The target is a bacterial DUF4224 domain-containing protein.

Target sequence (residues cited without a prefix): MTAIFELPLPSETLNPDEIVEITGAKTCDGQRSWLDTNRWKYHTNRAGRPIVGRMYARLKLAGIDASTLAPQGWTPDFSGIR

Starting antibody Fv (heavy chain H: and light chain L:, each numbered sequentially): VH: QVQLLESGAELARPGASVKLSCKASGYNFAYYPMQWVRQRPGQGLEWIGAIFPIFGATRYSQKFKGKATLTADTSSSTASMQLSSLASEDSAVYYCARGFTYGDYWGQGTSVTVSS VL: DIQMTQSPSSLSASLGGKVTITCKANQDIKKYLAWYQHKPGKGPRLLIYYASKLASGISSRFSGSGSGRDYSFSISNLEPEDAATYYCLQFYNAPPTFGGGTKLEIK

The predicted pose of the binder on its target:
Amino acid sequence: MTAIFELPLPSETLNPDEIVEITGAKTCDGQRSWLDTNRWKYHTNRAGRPIVGRMYARLKLAGIDASTLAPQGWTPDFSGIR
Amino acid sequence: QVQLLESGAELARPGASVKLSCKASGYNFAYYPMQWVRQRPGQGLEWIGAIFPIFGATRYSQKFKGKATLTADTSSSTASMQLSSLASEDSAVYYCARGFTYGDYWGQGTSVTVSS
Amino acid sequence: DIQMTQSPSSLSASLGGKVTITCKANQDIKKYLAWYQHKPGKGPRLLIYYASKLASGISSRFSGSGSGRDYSFSISNLEPEDAATYYCLQFYNAPPTFGGGTKLEIK
Repeated sequence: MTAIFELPLPSETLNPDEIVEITGAKTCDGQRSWLDTNRWKYHTNRAGRPIVGRMYARLKLAGIDASTLAPQGWTPDFSGIR
Repeated sequence: QVQLLESGAELARPGASVKLSCKASGYNFAYYPMQWVRQRPGQGLEWIGAIFPIFGATRYSQKFKGKATLTADTSSSTASMQLSSLASEDSAVYYCARGFTYGDYWGQGTSVTVSS
Repeated sequence: DIQMTQSPSSLSASLGGKVTITCKANQDIKKYLAWYQHKPGKGPRLLIYYASKLASGISSRFSGSGSGRDYSFSISNLEPEDAATYYCLQFYNAPPTFGGGTKLEIK
């Protein structure tokens, strides 16, 4: 397994305060609920806290679906996948 | 607390254009897309489109392409919709709603009346 | 586009009672469904999202359930302020589409 699939460094993930600002929820349960229903992708650590990639969040806020960044270009997609 | 305040009622003649605005407060305007929905008299709700404020990316219902134009100004926290080539069937109440998929907070609605 | 069939189109009920409204999608929408209350002169108000989750600040007298294509919404212990039109919304696929609405009158 290559190192390119290791967990993100802290600077490559959103801080807890940033997740509160985006989701409007202060609890991990509320944050995960918001991410799930808005079809944001995230990982959950063993404490239950959502871990969201910083580049991924930037693309979501801009209306860009990261899965469409293939060589042929992209089409922003309003609907997401859980 | 999140509030969306829409502009006042519009009376227009056929063929004219109007620009509706939706001023947001109580959250970071750049973090949520703004959606637009209308309700014609005696009808249900119809989705028009959405805008992502950061770079102005838009989505339109096929029915409203060429009819509606969405813009956003992050410096004033205001989303706007221009309706062009107005016809009587464009008479409706128009709502803004924030959200990526479903709207969680909505404006009070702007009535547009198109009369000959 | 996903079609949402909402029923009934109208109903009347007594204070303190309970009502149930349904929405049926023409395909599996995997619980990506919301319920709204709409009163004249005001914007729609989110009550329930993801089929069953109560929105912030909403009374637990409102509830939702369902999966697949079939979804239900209930109001218990009816109050005069519950007189409104209620809409479901699917947000599984673009474009999001609404049910036809249910007008609730309180006797």

All structures and binding effects described here are computational predictions, and none is an experimental measurement.

## Candidate 1: H:T101A and L:Y32V

The binder with H:T101A and L:Y32V is predicted to be far weaker than the starting design. Originally, H:T101 in CDR-H3 grazes T37 and N38, while L:Y32 in CDR-L1 rests against R39. Both replacements are smaller and may leave gaps, but the candidate has no reliable pose in which to check this. The starting design is kept.

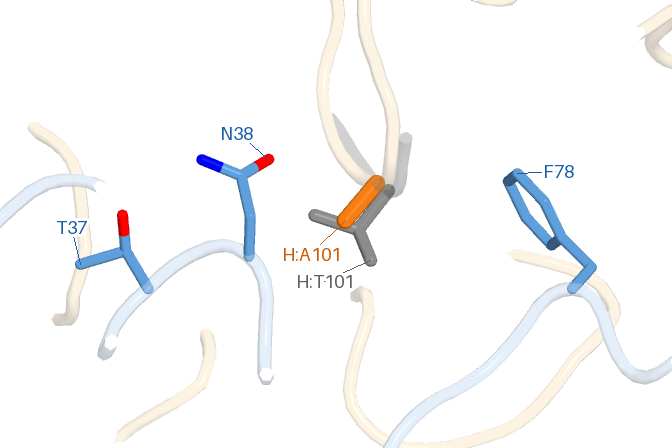
H:T101A near target T37, N38 and F78, overlaid on the earlier pose, with the old side chain gray, the new one orange and target residues blue. Throughout, dashed lines are the polar contacts of just the one model drawn; the text goes by what most predictions agree on, which may be fewer bonds.

## Candidate 2: H:F100I and L:Y32F

The H:F100I, L:Y32F variant is built from the starting design and is a much weaker binder in the prediction. H:F100 in CDR-H3 lies against W34, N38 and W40, and branched isoleucine may be a poor substitute for its flat ring. L:Y32F removes only a hydroxyl beside R39. No dependable pose emerges, and the two effects cannot be separated.

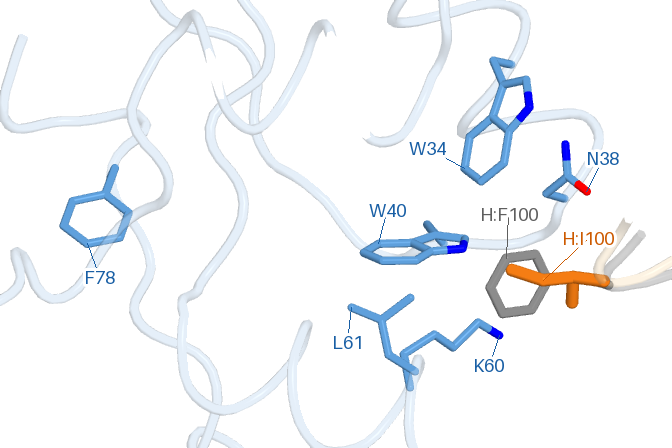
H:F100I with target W34, N38, W40 and L61.

## Candidate 3: H:Y31N and L:Y50R

Together, H:Y31N and L:Y50R improve predicted binding. In CDR-H1, H:Y31 packs against E21, I22 and L61; the asparagine instead hydrogen-bonds to E21, a natural pairing of amide and carboxylate. In CDR-L2, H-bonding is not involved: L:R50 leans on T37 as the tyrosine did. L:F91 also gains contact with T37. Although neither mutation can be credited alone, both are carried forward in what is now the best design so far.

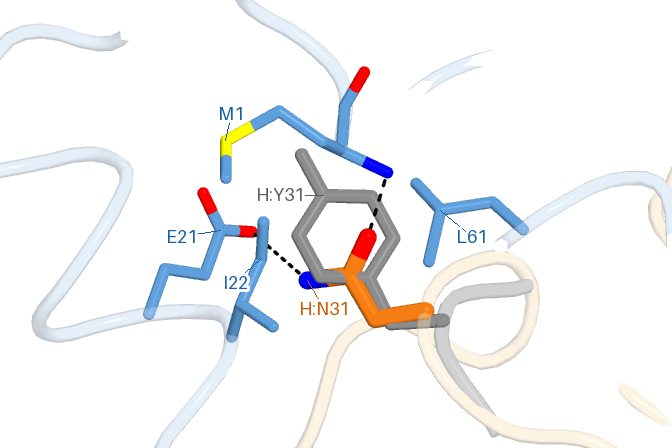
H:Y31N with target E21, I22 and L61.

## Candidate 4: H:I54M and H:F100L

The pairing of H:I54M with H:F100L severely impairs predicted binding. In the best design so far, H:I54 in CDR-H2 touches L61 and A62, and H:F100 contacts W34, N38, W40 and L61. The candidate yields no trustworthy pose. Both replacements are hydrophobic, which suggests that shape also matters at one or both positions.

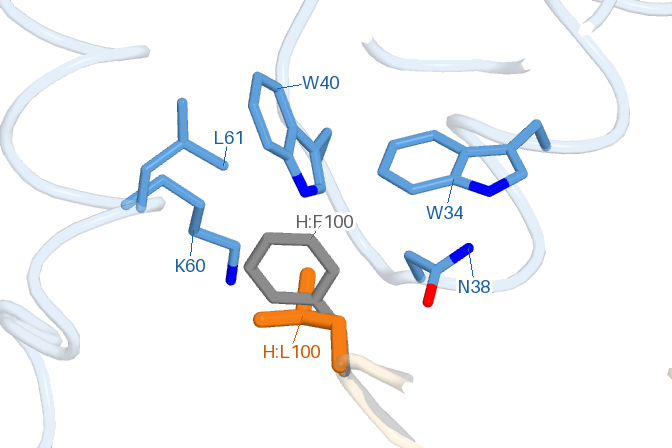
H:F100L with target W34, N38, W40 and L61.

## Candidate 5: H:N28D

The H:N28D variant is expected to associate far less readily than the best design so far. H:N28 in CDR-H1 hydrogen-bonds to E21, and after the mutation the complex cannot be placed with confidence. Aspartate has nearly the same shape as asparagine, so the likely cause is the exchange of a hydrogen-bond donor for a negative charge beside a glutamate.

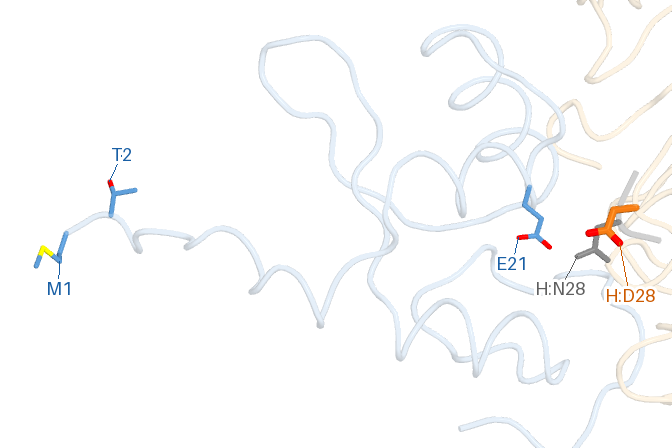
H:N28D with target M1, T2 and E21.

## Candidate 6: H:I54F and L:Y32F

With H:I54F and L:Y32F, the binder is predicted to be weaker than the best design so far. H:F54 finds no stable contact in place of the isoleucine's packing on L61 and A62, and the hydrogen bond from L:Y49 to S33 disappears. L:F32 preserves the tyrosine's contacts with T37 and R39. Suspicion therefore falls mainly on the bulky ring at H:54, though it is not tested alone.

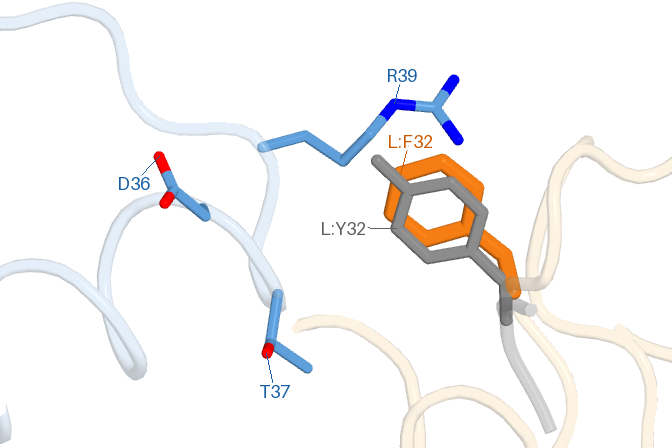
L:Y32F with target D36, T37 and R39.

## Candidate 7: H:F55M and L:Y49L

Built from the best design so far, the H:F55M, L:Y49L variant is the stronger predicted binder. In CDR-H2, H:M55 keeps the phenylalanine's contact with A62 but not with I64. The framework residue L:Y49 hydrogen-bonds to S33 and packs against T37, whereas leucine only brushes T37. H:T101 also loses a hydrogen bond to N38. These losses do not explain the improvement, but both mutations are carried forward.

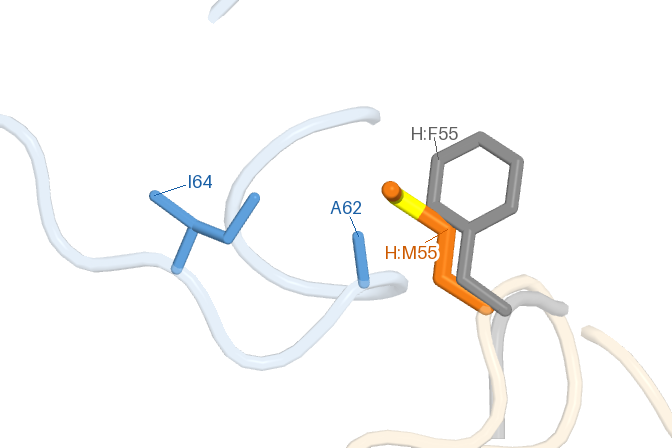
H:F55M with target A62 and I64, the old binder overlaid on the new pose.

## Candidate 8: H:N28D and L:F91G

The mutations H:N28D and L:F91G make predicted binding much worse. H:D28 puts a like charge close to E21 in place of a hydrogen bond, supporting the interpretation of candidate 5. In CDR-L3, L:F91 packs against T37 and bonds through its backbone to R39; glycine retains only a faint touch on R39. New packing by H:F100, L:L49 and L:Y92 does not compensate. Because H:N28D is already very costly alone, the glycine's share is uncertain.

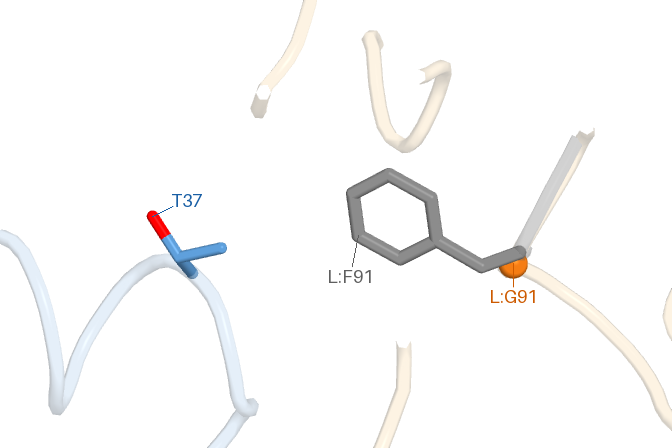
L:F91G with target T37.

## Candidate 9: H:R59I and L:L49I

Combining H:R59I with L:L49I impairs predicted binding. H:R59 in CDR-H2 donates a hydrogen bond to the G63 backbone, which an isoleucine side chain cannot do. The pose shifts, and H:I59 meets L69, A70 and W74, while L:I49 loses the leucine's light contact with T37. H:T101 gains a hydrogen bond and packing with N38, and L:K53 bonds to S33. The rearranged interface apparently offers less than the one it replaces, and neither mutation is kept.

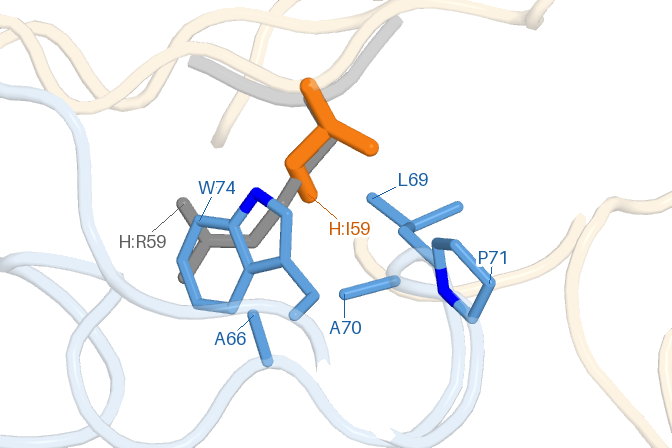
H:R59I with target L69, A70 and W74, the old binder overlaid on the new pose.

## Candidate 10: H:F100W and L:Y32H

The variant carrying H:F100W and L:Y32H is predicted to associate much less readily than the best design so far. H:W100 keeps the contacts with W34, W40 and L61 and adds N38 and K60, while L:H32 still lies against R39. H:T101 gains contact with N38, including a hydrogen bond, and L:L49 packs against T37. The contacts do not account for the loss; the larger ring may fit poorly, or histidine may suit R39 less well.

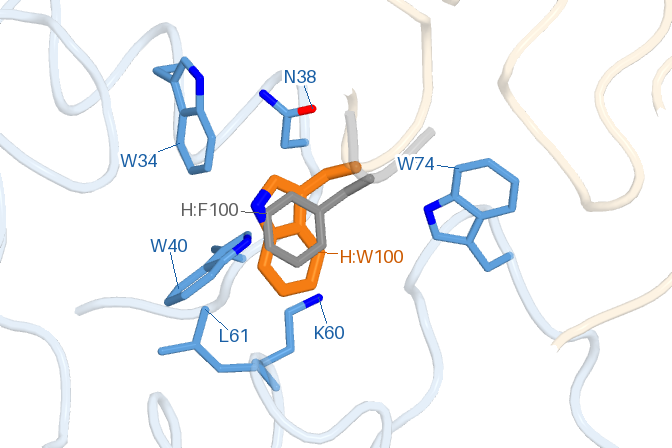
H:F100W with target W34, N38, W40, K60 and L61.

## Candidate 11: H:T101L

The binder with H:T101L is predicted to be stronger than the best design so far. Threonine scarcely reaches N38, whereas leucine packs against both N38 and R39. L:L49 gains packing on T37 and L:Y92 on R39, although L:F91 loses its backbone hydrogen bond to R39. The longer nonpolar side chain probably fills space beside the target loop, where even arginine offers an aliphatic stem to rest on. This mutation is carried forward.

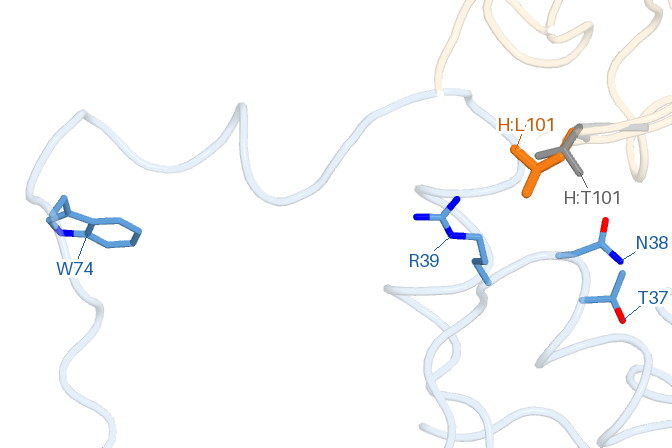
H:T101L with target T37, N38 and R39.

## Candidate 12: H:Y102L

The H:Y102L variant, built from the new best design so far, is the weaker predicted binder. H:Y102 in CDR-H3 packs against T37 and N38 and hydrogen-bonds to N38; leucine just skims T37. Its neighbors suffer too, as H:F100 loses L61 and H:L101 loses N38 and R39, while L:R50 picks up D36. The tyrosine thus appears both to bind the target and to help seat the rest of CDR-H3.

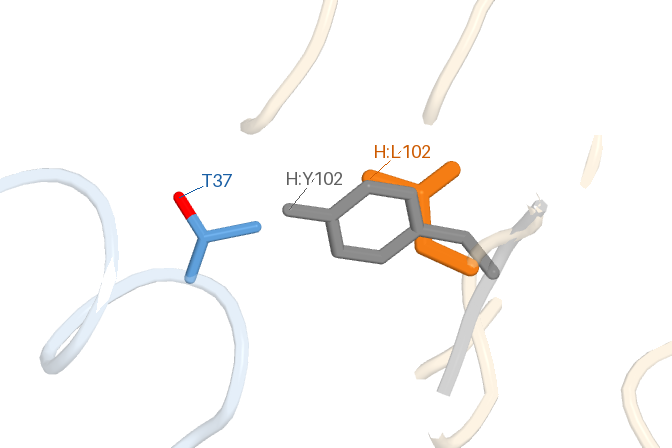
H:Y102L with target T37, the old binder overlaid on the new pose.

## Candidate 13: H:Y102L and L:N93D

Introducing H:Y102L with L:N93D makes the design bind worse in the prediction. The CDR-H3 losses of candidate 12 recur. In CDR-L3, L:N93 has no steady partner, and aspartate comes only marginally into contact with R39 despite their opposite charges. L:R50 gains a hydrogen bond to S33 and packing on D36, and H:N28 packs against E21, but these additions evidently do not replace the tyrosine.

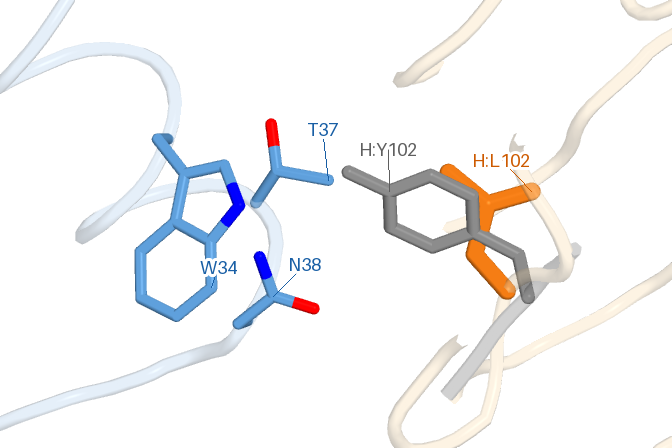
H:Y102L with target W34, T37 and N38.

## Candidate 14: H:F100H and H:Y102L

The double mutation H:F100H, H:Y102L sharply reduces predicted binding. H:H100 holds none of the phenylalanine's contacts with W34, W40 and L61, and H:L102 again only grazes T37. L:Y92 loses its packing on R39, although H:I54 gains A62 and L:F91 recovers its backbone bond to R39. The drop exceeds that of H:Y102L alone, suggesting that the more polar histidine adds its own cost on this hydrophobic patch.

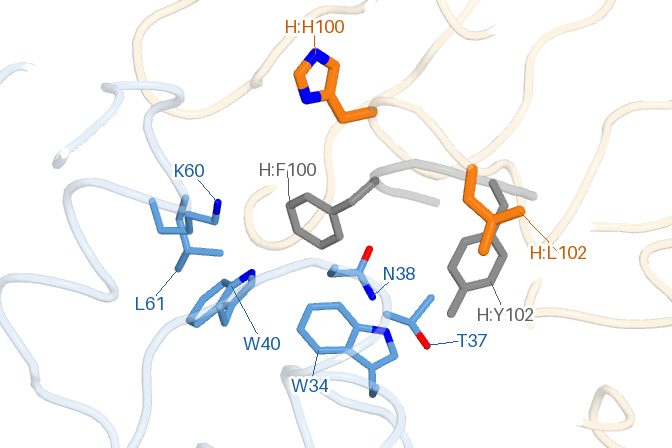
H:F100H and H:Y102L with target W34, T37, N38, W40 and L61.

## Candidate 15: H:F100H and L:L49F

The H:F100H, L:L49F variant is expected to associate less readily than the best design so far. Here H:H100 packs against W34, N38 and W40 but misses L61, and H:Y102 loses both its packing and its hydrogen bond with N38. L:F49 contacts T37 as leucine did, and H:N28 gains packing on E21. Histidine can therefore occupy the site, but may disturb the loop; a contribution from L:L49F cannot be excluded.

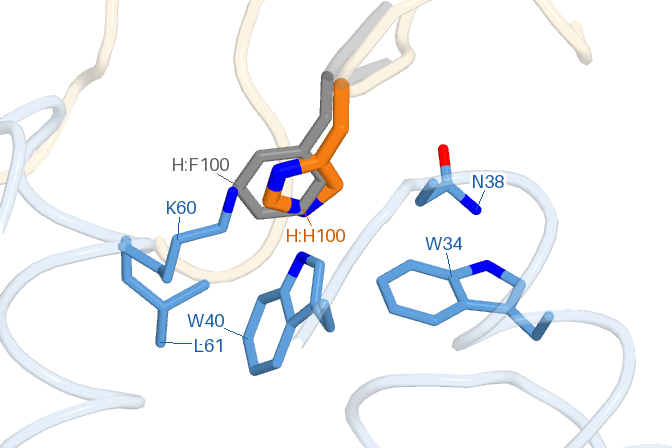
H:F100H with target W34, N38, W40 and L61.

## What the target favors

The best design overall is candidate 11, which carries H:Y31N, H:F55M, H:T101L, L:Y49L and L:Y50R. It has a confidently modelled interface and is predicted to bind far better than the starting design.

Final sequence: VH: QVQLLESGAELARPGASVKLSCKASGYNFANYPMQWVRQRPGQGLEWIGAIFPIMGATRYSQKFKGKATLTADTSSSTASMQLSSLASEDSAVYYCARGFLYGDYWGQGTSVTVSS VL: DIQMTQSPSSLSASLGGKVTITCKANQDIKKYLAWYQHKPGKGPRLLILRASKLASGISSRFSGSGSGRDYSFSISNLEPEDAATYYCLQFYNAPPTFGGGTKLEIK

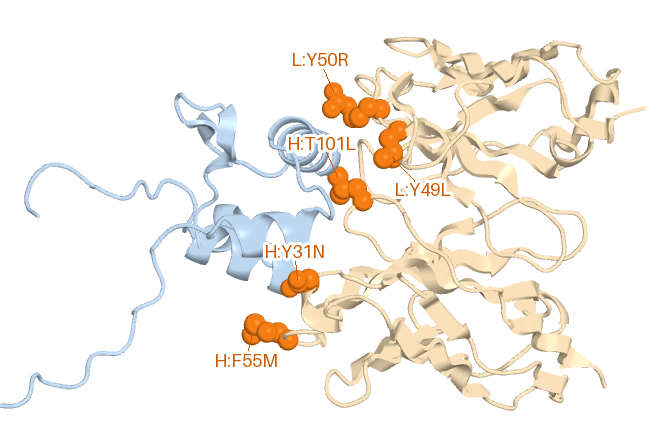
The final complex, with the target pale blue, the binder pale orange and side chains that differ from the start as orange spheres.

The predictions favor an interface centered on CDR-H3: phenylalanine at H:100 against W34, W40 and L61, leucine at H:101 against N38 and R39, and tyrosine at H:102 to pack on T37 and hydrogen-bond to N38. Every candidate that replaces H:F100 fares worse, though each carries a second mutation.

Beside E21, they favor a neutral hydrogen-bond donor at H:28. H:Y32 bonds to the I22 backbone and packs against I22 and W34, while the nonpolar H:F52, H:I54 and H:M55 cover L61 to G63. On the light chain, L:L49, L:R50 and L:F91 surround T37, and the tyrosines L:Y32 and L:Y92 flank R39. Several of these positions are never varied alone or at all, so their preferences remain tentative.

The predictions argue most clearly against a negative charge at H:28 and leucine in place of H:Y102, and more tentatively against changing the ring at H:100 or adding one at H:54. Extra contacts alone are a poor guide: the modelled interface seems to depend more on well-fitted side chains and compatible charge.